Mutations in a minibinder against PhaE

The target is the poly(3-hydroxyalkanoate) polymerase subunit PhaE from Clostridia.

Target sequence: MDKIKSAYEKALERVRAMNLDQVDLSGMEFEPKGSQAAARFLREKNFDLLGELNRYPEDVRGYVRKGMEETLLQNIQLPADENTYETNRRAMEGLLALKKNKSALKQVFSELEYLFNYYTRAFEHTYANLKESFAARLEQAQEALQRQLGVKVRVDVERHPAFLEEWLRVQGELNGQYETILAEQKEKIRSIP

Starting minibinder sequence: MTEIERVKERIAELLVEAQAAARQIRQQYAALNQEIVEALHERQDGLLAEIRRLQRQLRRLKA

Backbone model:
Amino acid sequence: MDKIKSAYEKALERVRAMNLDQVDLSGMEFEPKGSQAAARFLREKNFDLLGELNRYPEDVRGYVRKGMEETLLQNIQLPADENTYETNRRAMEGLLALKKNKSALKQVFSELEYLFNYYTRAFEHTYANLKESFAARLEQAQEALQRQLGVKVRVDVERHPAFLEEWLRVQGELNGQYETILAEQKEKIRSIP
Amino acid sequence: MTEIERVKERIAELLVEAQAAARQIRQQYAALNQEIVEALHERQDGLLAEIRRLQRQLRRLKA
């Protein structure tokens, strides 16, 4: 009976099949440099991303570009707040500068805008509905206690531990659905030259 | 185990670690921690330097 192999064991098997004395390390060396430059671009409004790319020799520039693009893609996230929205916009700016087919890229960005609008609405509706439902259940329990003991108790629904626990679960389900769609859109972007 | 086989196995181990570090660097730039990313870059540079040293050793042993 074969045992389930760990991710480490599977990776080791793949690497052992390589001609190890001739494996080119340039990708692992230069892709992270692209990631670093993209992170700097996201933090600094005046950072010249293309200028930084062009400082590298042509034979490794593809690796640097790949690292830049992947880091920018990783910084496109479902917008839960204004900071995420701002980071998304800046990341899209960077990708637009790096990709050759800007028309195809802008089309996918338009689709992402629709996705994010739907997500924001769904997030707000889900939270409001859960809060209302939880408050109703809590109010019924508190009315019974008040009639039994004559004690009035007020509880902040949004700070209630049971509400926060339920919200985390429901939020995770919502985010899972939208993350799948976002990942599909990101694969479209990866395929654009 | 021959010397060639021992060096090949060490290269394979280091290469797996370097690949994992490269993935973590990419993922951590989507996260917030600049100190973790800097440490990962240092670890990656060290891994690649050692892999290159062993690759040269392996070529000499095969010659």

All structures and binding outcomes here come from computed models of the complex, and none is measured.

What does Q44L, in the binder's second helix, do to the starting design?

The calculation favors it. Gln44 hydrogen-bonds to the backbone of target Met28, whereas Leu44 rests against target Pro32. A nonpolar contact with the proline ring appears to be worth more here than the hydrogen bond. This variant becomes the current lead.

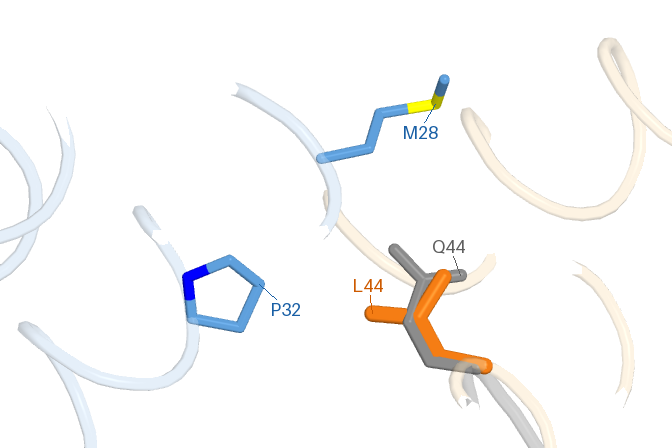
Q44L is shown beside target Met28 and Pro32, with the old side chain in gray, the new one in orange and target residues in blue. In every panel, a dashed line is a polar contact in that particular model; the text follows the consensus of the predictions, so the two can differ.

How does E9Y+R52F, with one mutation in each helix, compare with the current lead?

It scores far below. Binder Glu9 forms a salt bridge with target Arg16, and binder Arg52 forms one with target Glu29 while lying against Leu25. Uncharged aromatic rings can keep neither bridge, which may explain the drop, but the variant has no reliably modelled pose to inspect.

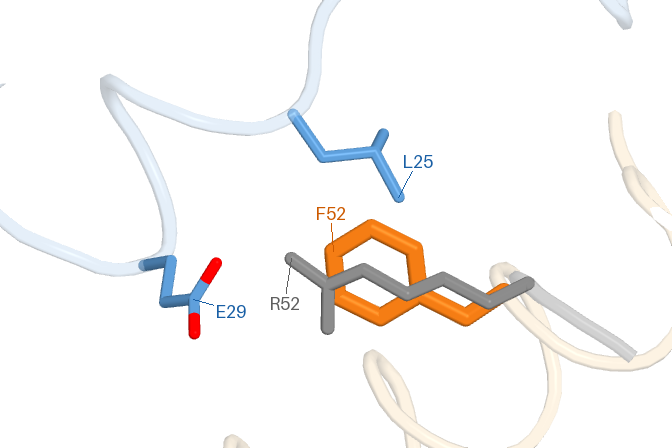
R52F is shown with target Leu25 and Glu29.

What happens with A12I+R52K?

The variant is predicted to bind far more weakly. Lys52 retains the arginine's contacts. In the first helix, Ala12 only grazes target Leu12, Val15, Arg16 and Leu20, while Ile12 presses on Val15, Met18 and Leu20. Target Arg16 trades binder Glu9 for Glu5 and Lys8, and binder Leu15 loses target Val15 and Met28. Extra bulk at position 12 may shift the helix, though neither mutation is tested alone.

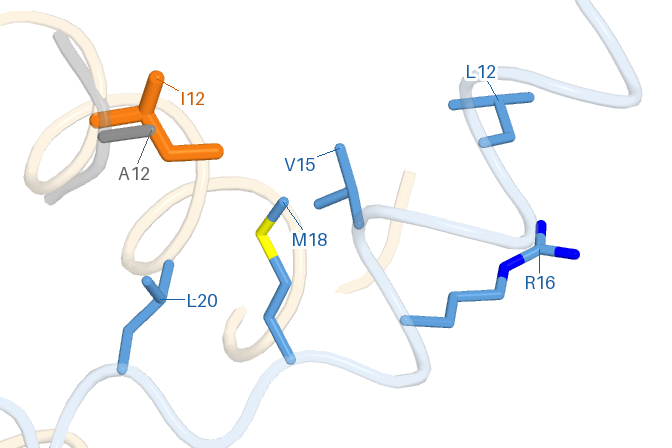
A12I is shown among target Leu12, Val15, Arg16, Met18 and Leu20.

How does E9V fare?

It is strongly disfavored, and the prediction cannot place the binder with confidence. Valine is short and uncharged, so it cannot replace the salt bridge to target Arg16. As a lone mutation, it points to Glu9 as an anchor for the first helix.

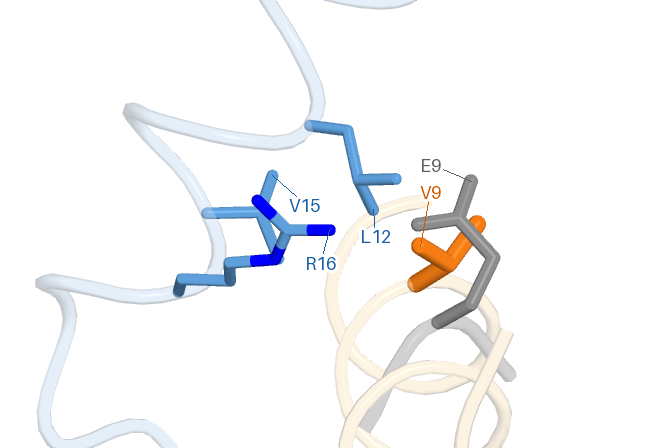
E9V is shown near target Leu12, Val15 and Arg16.

What is the effect of L58G, late in the second helix?

The result is a poorer predicted binder. Leu58 leans on target Asp21, which glycine hardly reaches, and binder Arg59 also stops packing against that aspartate. Glycine's flexibility may loosen the helix as well.

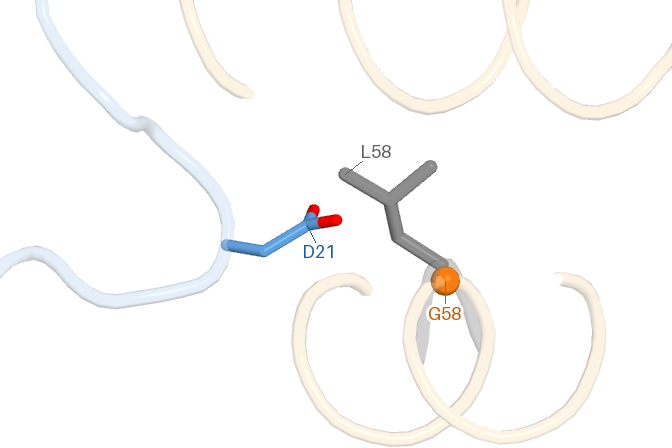
L58G is shown beside target Asp21.

Where does A18R, in the first helix, rank?

It scores far below the current lead. Ala18 sits just at the edge of contact with target Met28, and the arginine variant yields no dependable pose. A long, charged side chain may be hard to accommodate beside that methionine.

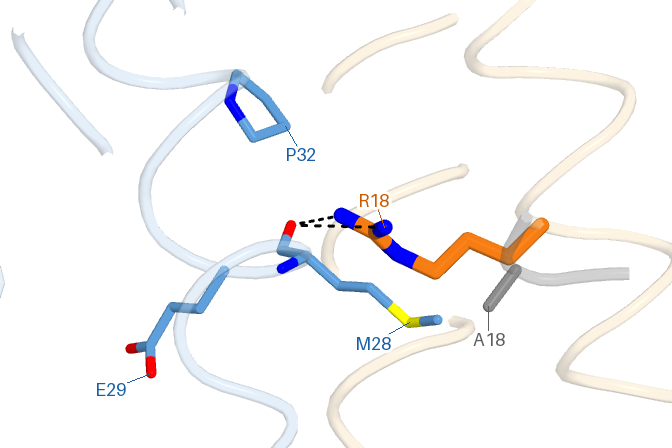
A18R is shown with target Met28, Glu29 and Pro32.

What does the calculation make of A12L+R52K?

It strongly disfavors the pair. The light contacts of Ala12 and the salt bridge of Arg52 cannot be compared with new ones, because the binder's placement is uncertain. Crowding at position 12 is again plausible, but both variants that enlarge it also carry R52K, so the lysine could be responsible too.

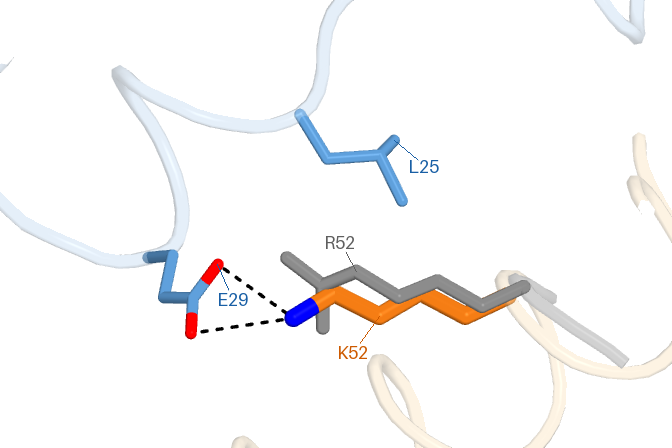
R52K is shown with target Leu25 and Glu29.

Does H41M, in the second helix, change predicted binding?

It scores about level with the current lead. Histidine and methionine both lie against target Pro32, so either seems adequate in this setting. His41 stays.

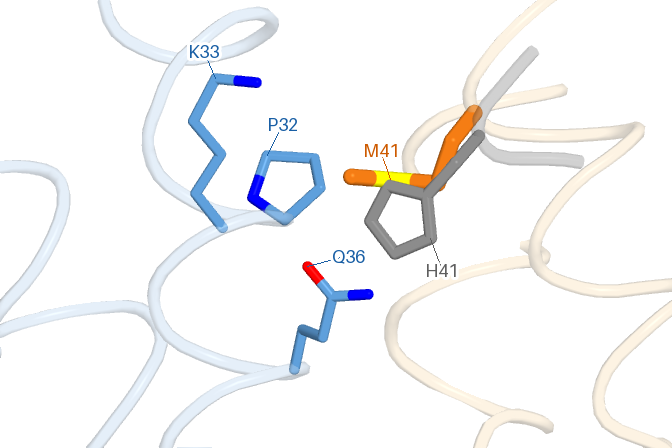
H41M is shown near target Pro32, Lys33 and Gln36.

What comes of A21V+R23D in the first helix?

This variant is predicted to bind more tightly. Neither position has a consistent target contact before or after, and binder Leu15 loses its contact with target Met28, so the contacts do not explain the gain. Both mutations join Q44L in the current lead.

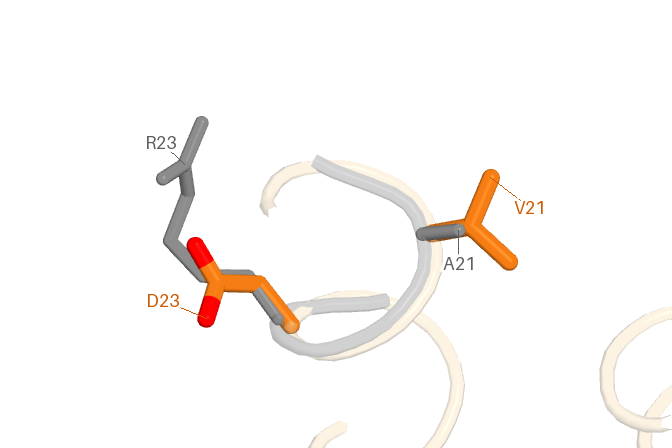
A21V and R23D are shown, with no target residue near enough to draw.

How does L15T, also in the first helix, compare?

It is disfavored. Leu15 spans target Val15 and Val23, while threonine reaches only Val15. The shorter, more polar side chain probably covers this hydrophobic patch less well.

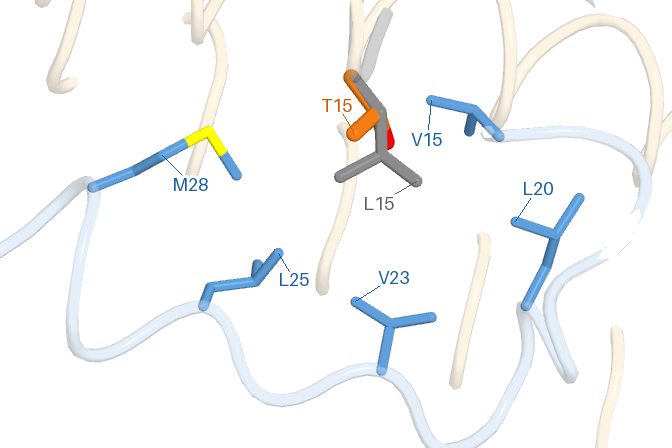
L15T is shown among target Val15, Leu20, Val23, Leu25 and Met28.

What follows from E13S+R59V, one in each helix?

Predicted binding is weaker. Glu13 only brushes target Tyr8 and Leu12, and Ser13 gains a hydrogen bond to Tyr8. Val59 still touches target Asp21 but lacks the arginine's hydrogen bond to its backbone. The lost bond may outweigh the new one, although the two effects are not separated.

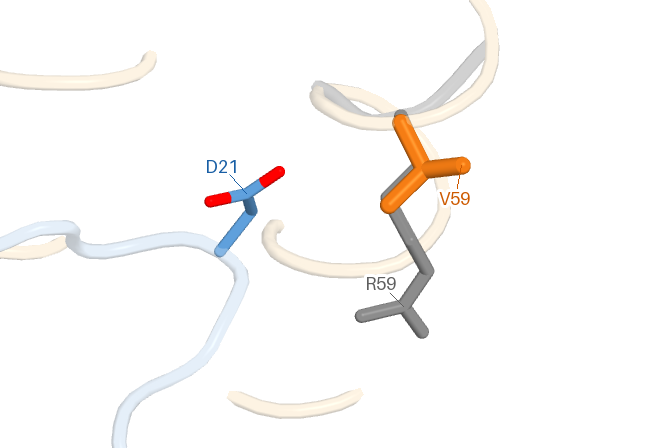
R59V is shown beside target Asp21.

How does I25T+R26T, late in the first helix, score?

It scores far above the current lead and replaces it. Thr25 has much less contact with target Pro32 than Ile25 does. Position 26 moves from target Glu70 and Gln74 onto Pro32 and Ser35. Binder Ala22 gains target Met28, while binder Ala30 gains target Thr71 and a backbone hydrogen bond to Asn75. Reduced bulk may let this stretch of helix settle closer.

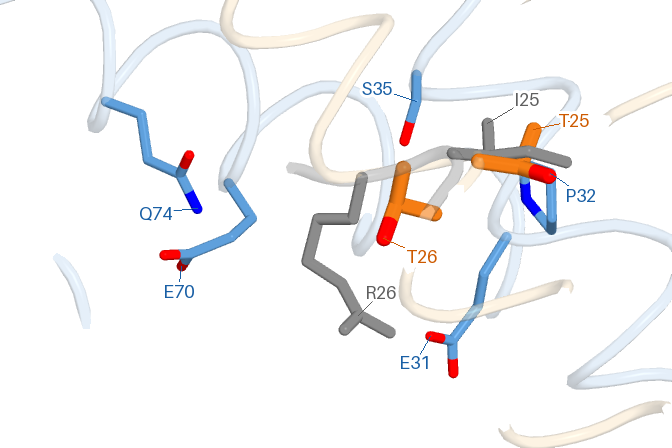
I25T+R26T is shown with target Glu31, Pro32, Ser35, Glu70 and Gln74.

What if T26R puts the arginine back?

Predicted binding is essentially unchanged. Thr26 touches target Pro32 and Ser35, whereas Arg26 touches Pro32 and forms a salt bridge with Glu31. Since either residue serves, I25T is the likelier source of the preceding gain. The current lead keeps Thr26.

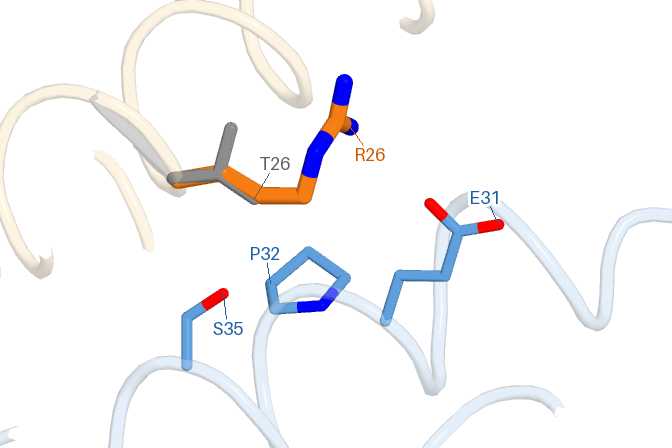
T26R is shown with target Glu31, Pro32 and Ser35.

Where does A18I+H41Q stand?

It is a poorer predicted binder. Ile18 meets target Met28 more fully than alanine does, but Gln41 only skims target Pro32, where His41 now lies against both Pro32 and Lys33. Binder Thr26 loses target Pro32 and Ser35, and binder Tyr29 loses its hydrogen bond to target Gln36. Either mutation could be unsettling this region.

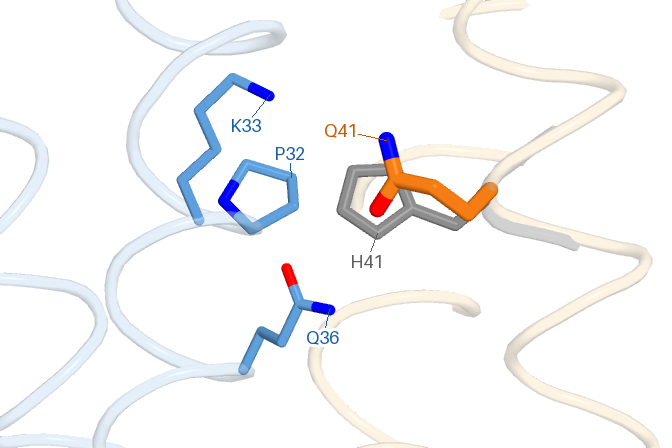
H41Q is shown near target Pro32, Lys33 and Gln36.

How does H41M fare on the current lead as it now stands?

This time it is disfavored. Met41 makes only glancing contact with the histidine's partners, target Pro32 and Lys33, and binder Thr26 loses Pro32. The mutation was neutral when His41 engaged Pro32 alone, which suggests that the intervening changes have made the histidine more useful.

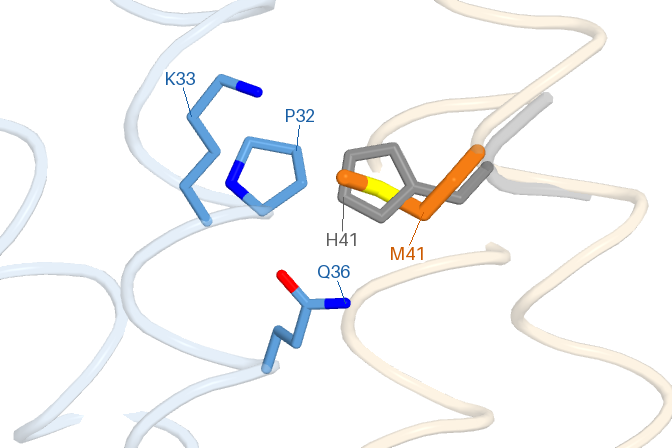
H41M is shown with target Pro32, Lys33 and Gln36.

What does A22F do in the first helix?

It scores below the current lead. Phe22 adds target Glu31 and Pro32 to the alanine's contact with Met28. Binder Thr26 gains a backbone hydrogen bond to target Gln74, and binder His41 reaches target Gln36. However, binder Thr26, Tyr29 and Ala30 respectively lose the Ser35 contact, Gln36 hydrogen bond and Thr71 contact on the target. The ring seems to win its contacts by disturbing the fit nearby.

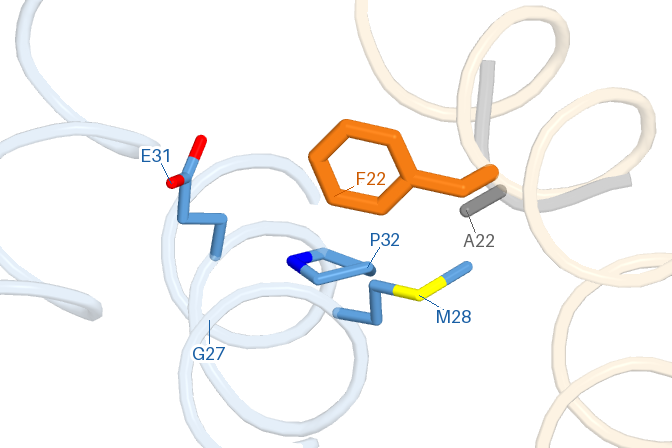
A22F is shown with target Gly27, Met28, Glu31 and Pro32.

What is the outcome of L15F+L32G?

The variant scores about the same as the current lead and is not carried forward. Phe15 keeps target Val15 and Val23 and adds Met18, Leu25 and Met28. In the binder's loop, Gly32 gives up the leucine's contact with target Ala39. Binder Ala18 gains target Met28, while binder Lys8 loses target Leu20. Gains and losses may cancel.

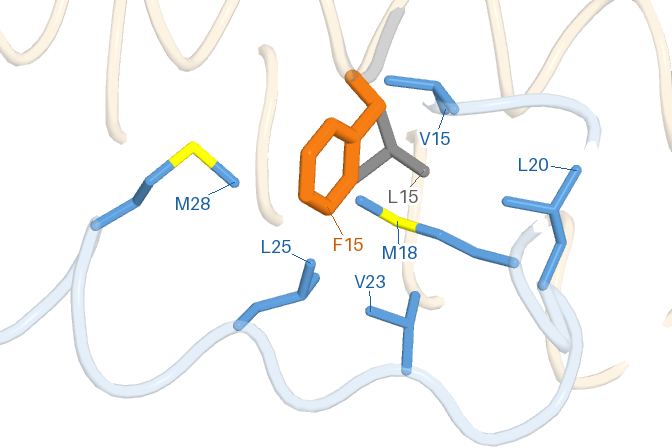
L15F is shown among target Val15, Met18, Leu20, Val23, Leu25 and Met28.

The best design overall carries A21V+R23D+I25T+R26T+Q44L. It is a far better predicted binder than the start, and its interface is modelled with confidence.

Final sequence: MTEIERVKERIAELLVEAQAVADQTTQQYAALNQEIVEALHERLDGLLAEIRRLQRQLRRLKA

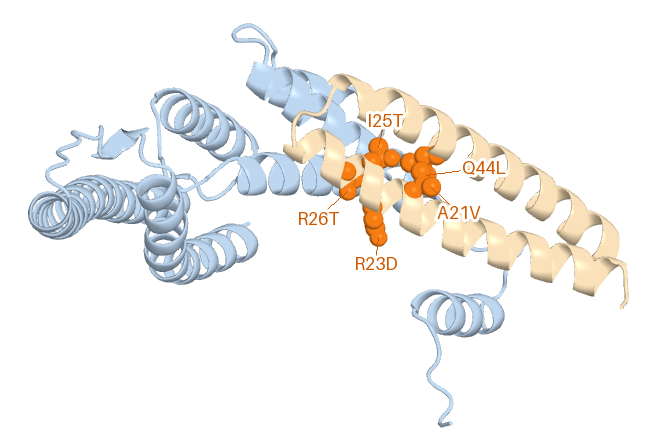
The final complex is shown with the target in pale blue, the binder in pale orange and the side chains that differ from the start as orange spheres.

Against PhaE, the predictions favor hydrophobic contacts flanked by polar anchors. Binder Leu15 and Val16 cover the patch around target Val15, Leu48 and Ile51 cover target Leu25, and leucine is preferred to glutamine at position 44, beside target Pro32. The best-supported anchor is binder Glu9, paired with target Arg16. Arg52 opposite target Glu29, and Leu58 and Arg59 at target Asp21, are also worth keeping, although neither arginine is changed alone.

Near target Pro32, the calculation favors a binder with threonine at 25 and histidine at 41, and accepts threonine or arginine at 26. Binder Val21 and Asp23 are favored as a pair despite lacking steady contacts. The predictions argue against removing the charge at 9, shortening the leucines at 15 or 58, and putting bulky residues in place of alanine at 18, 22 and probably 12, even where the larger side chain adds contacts.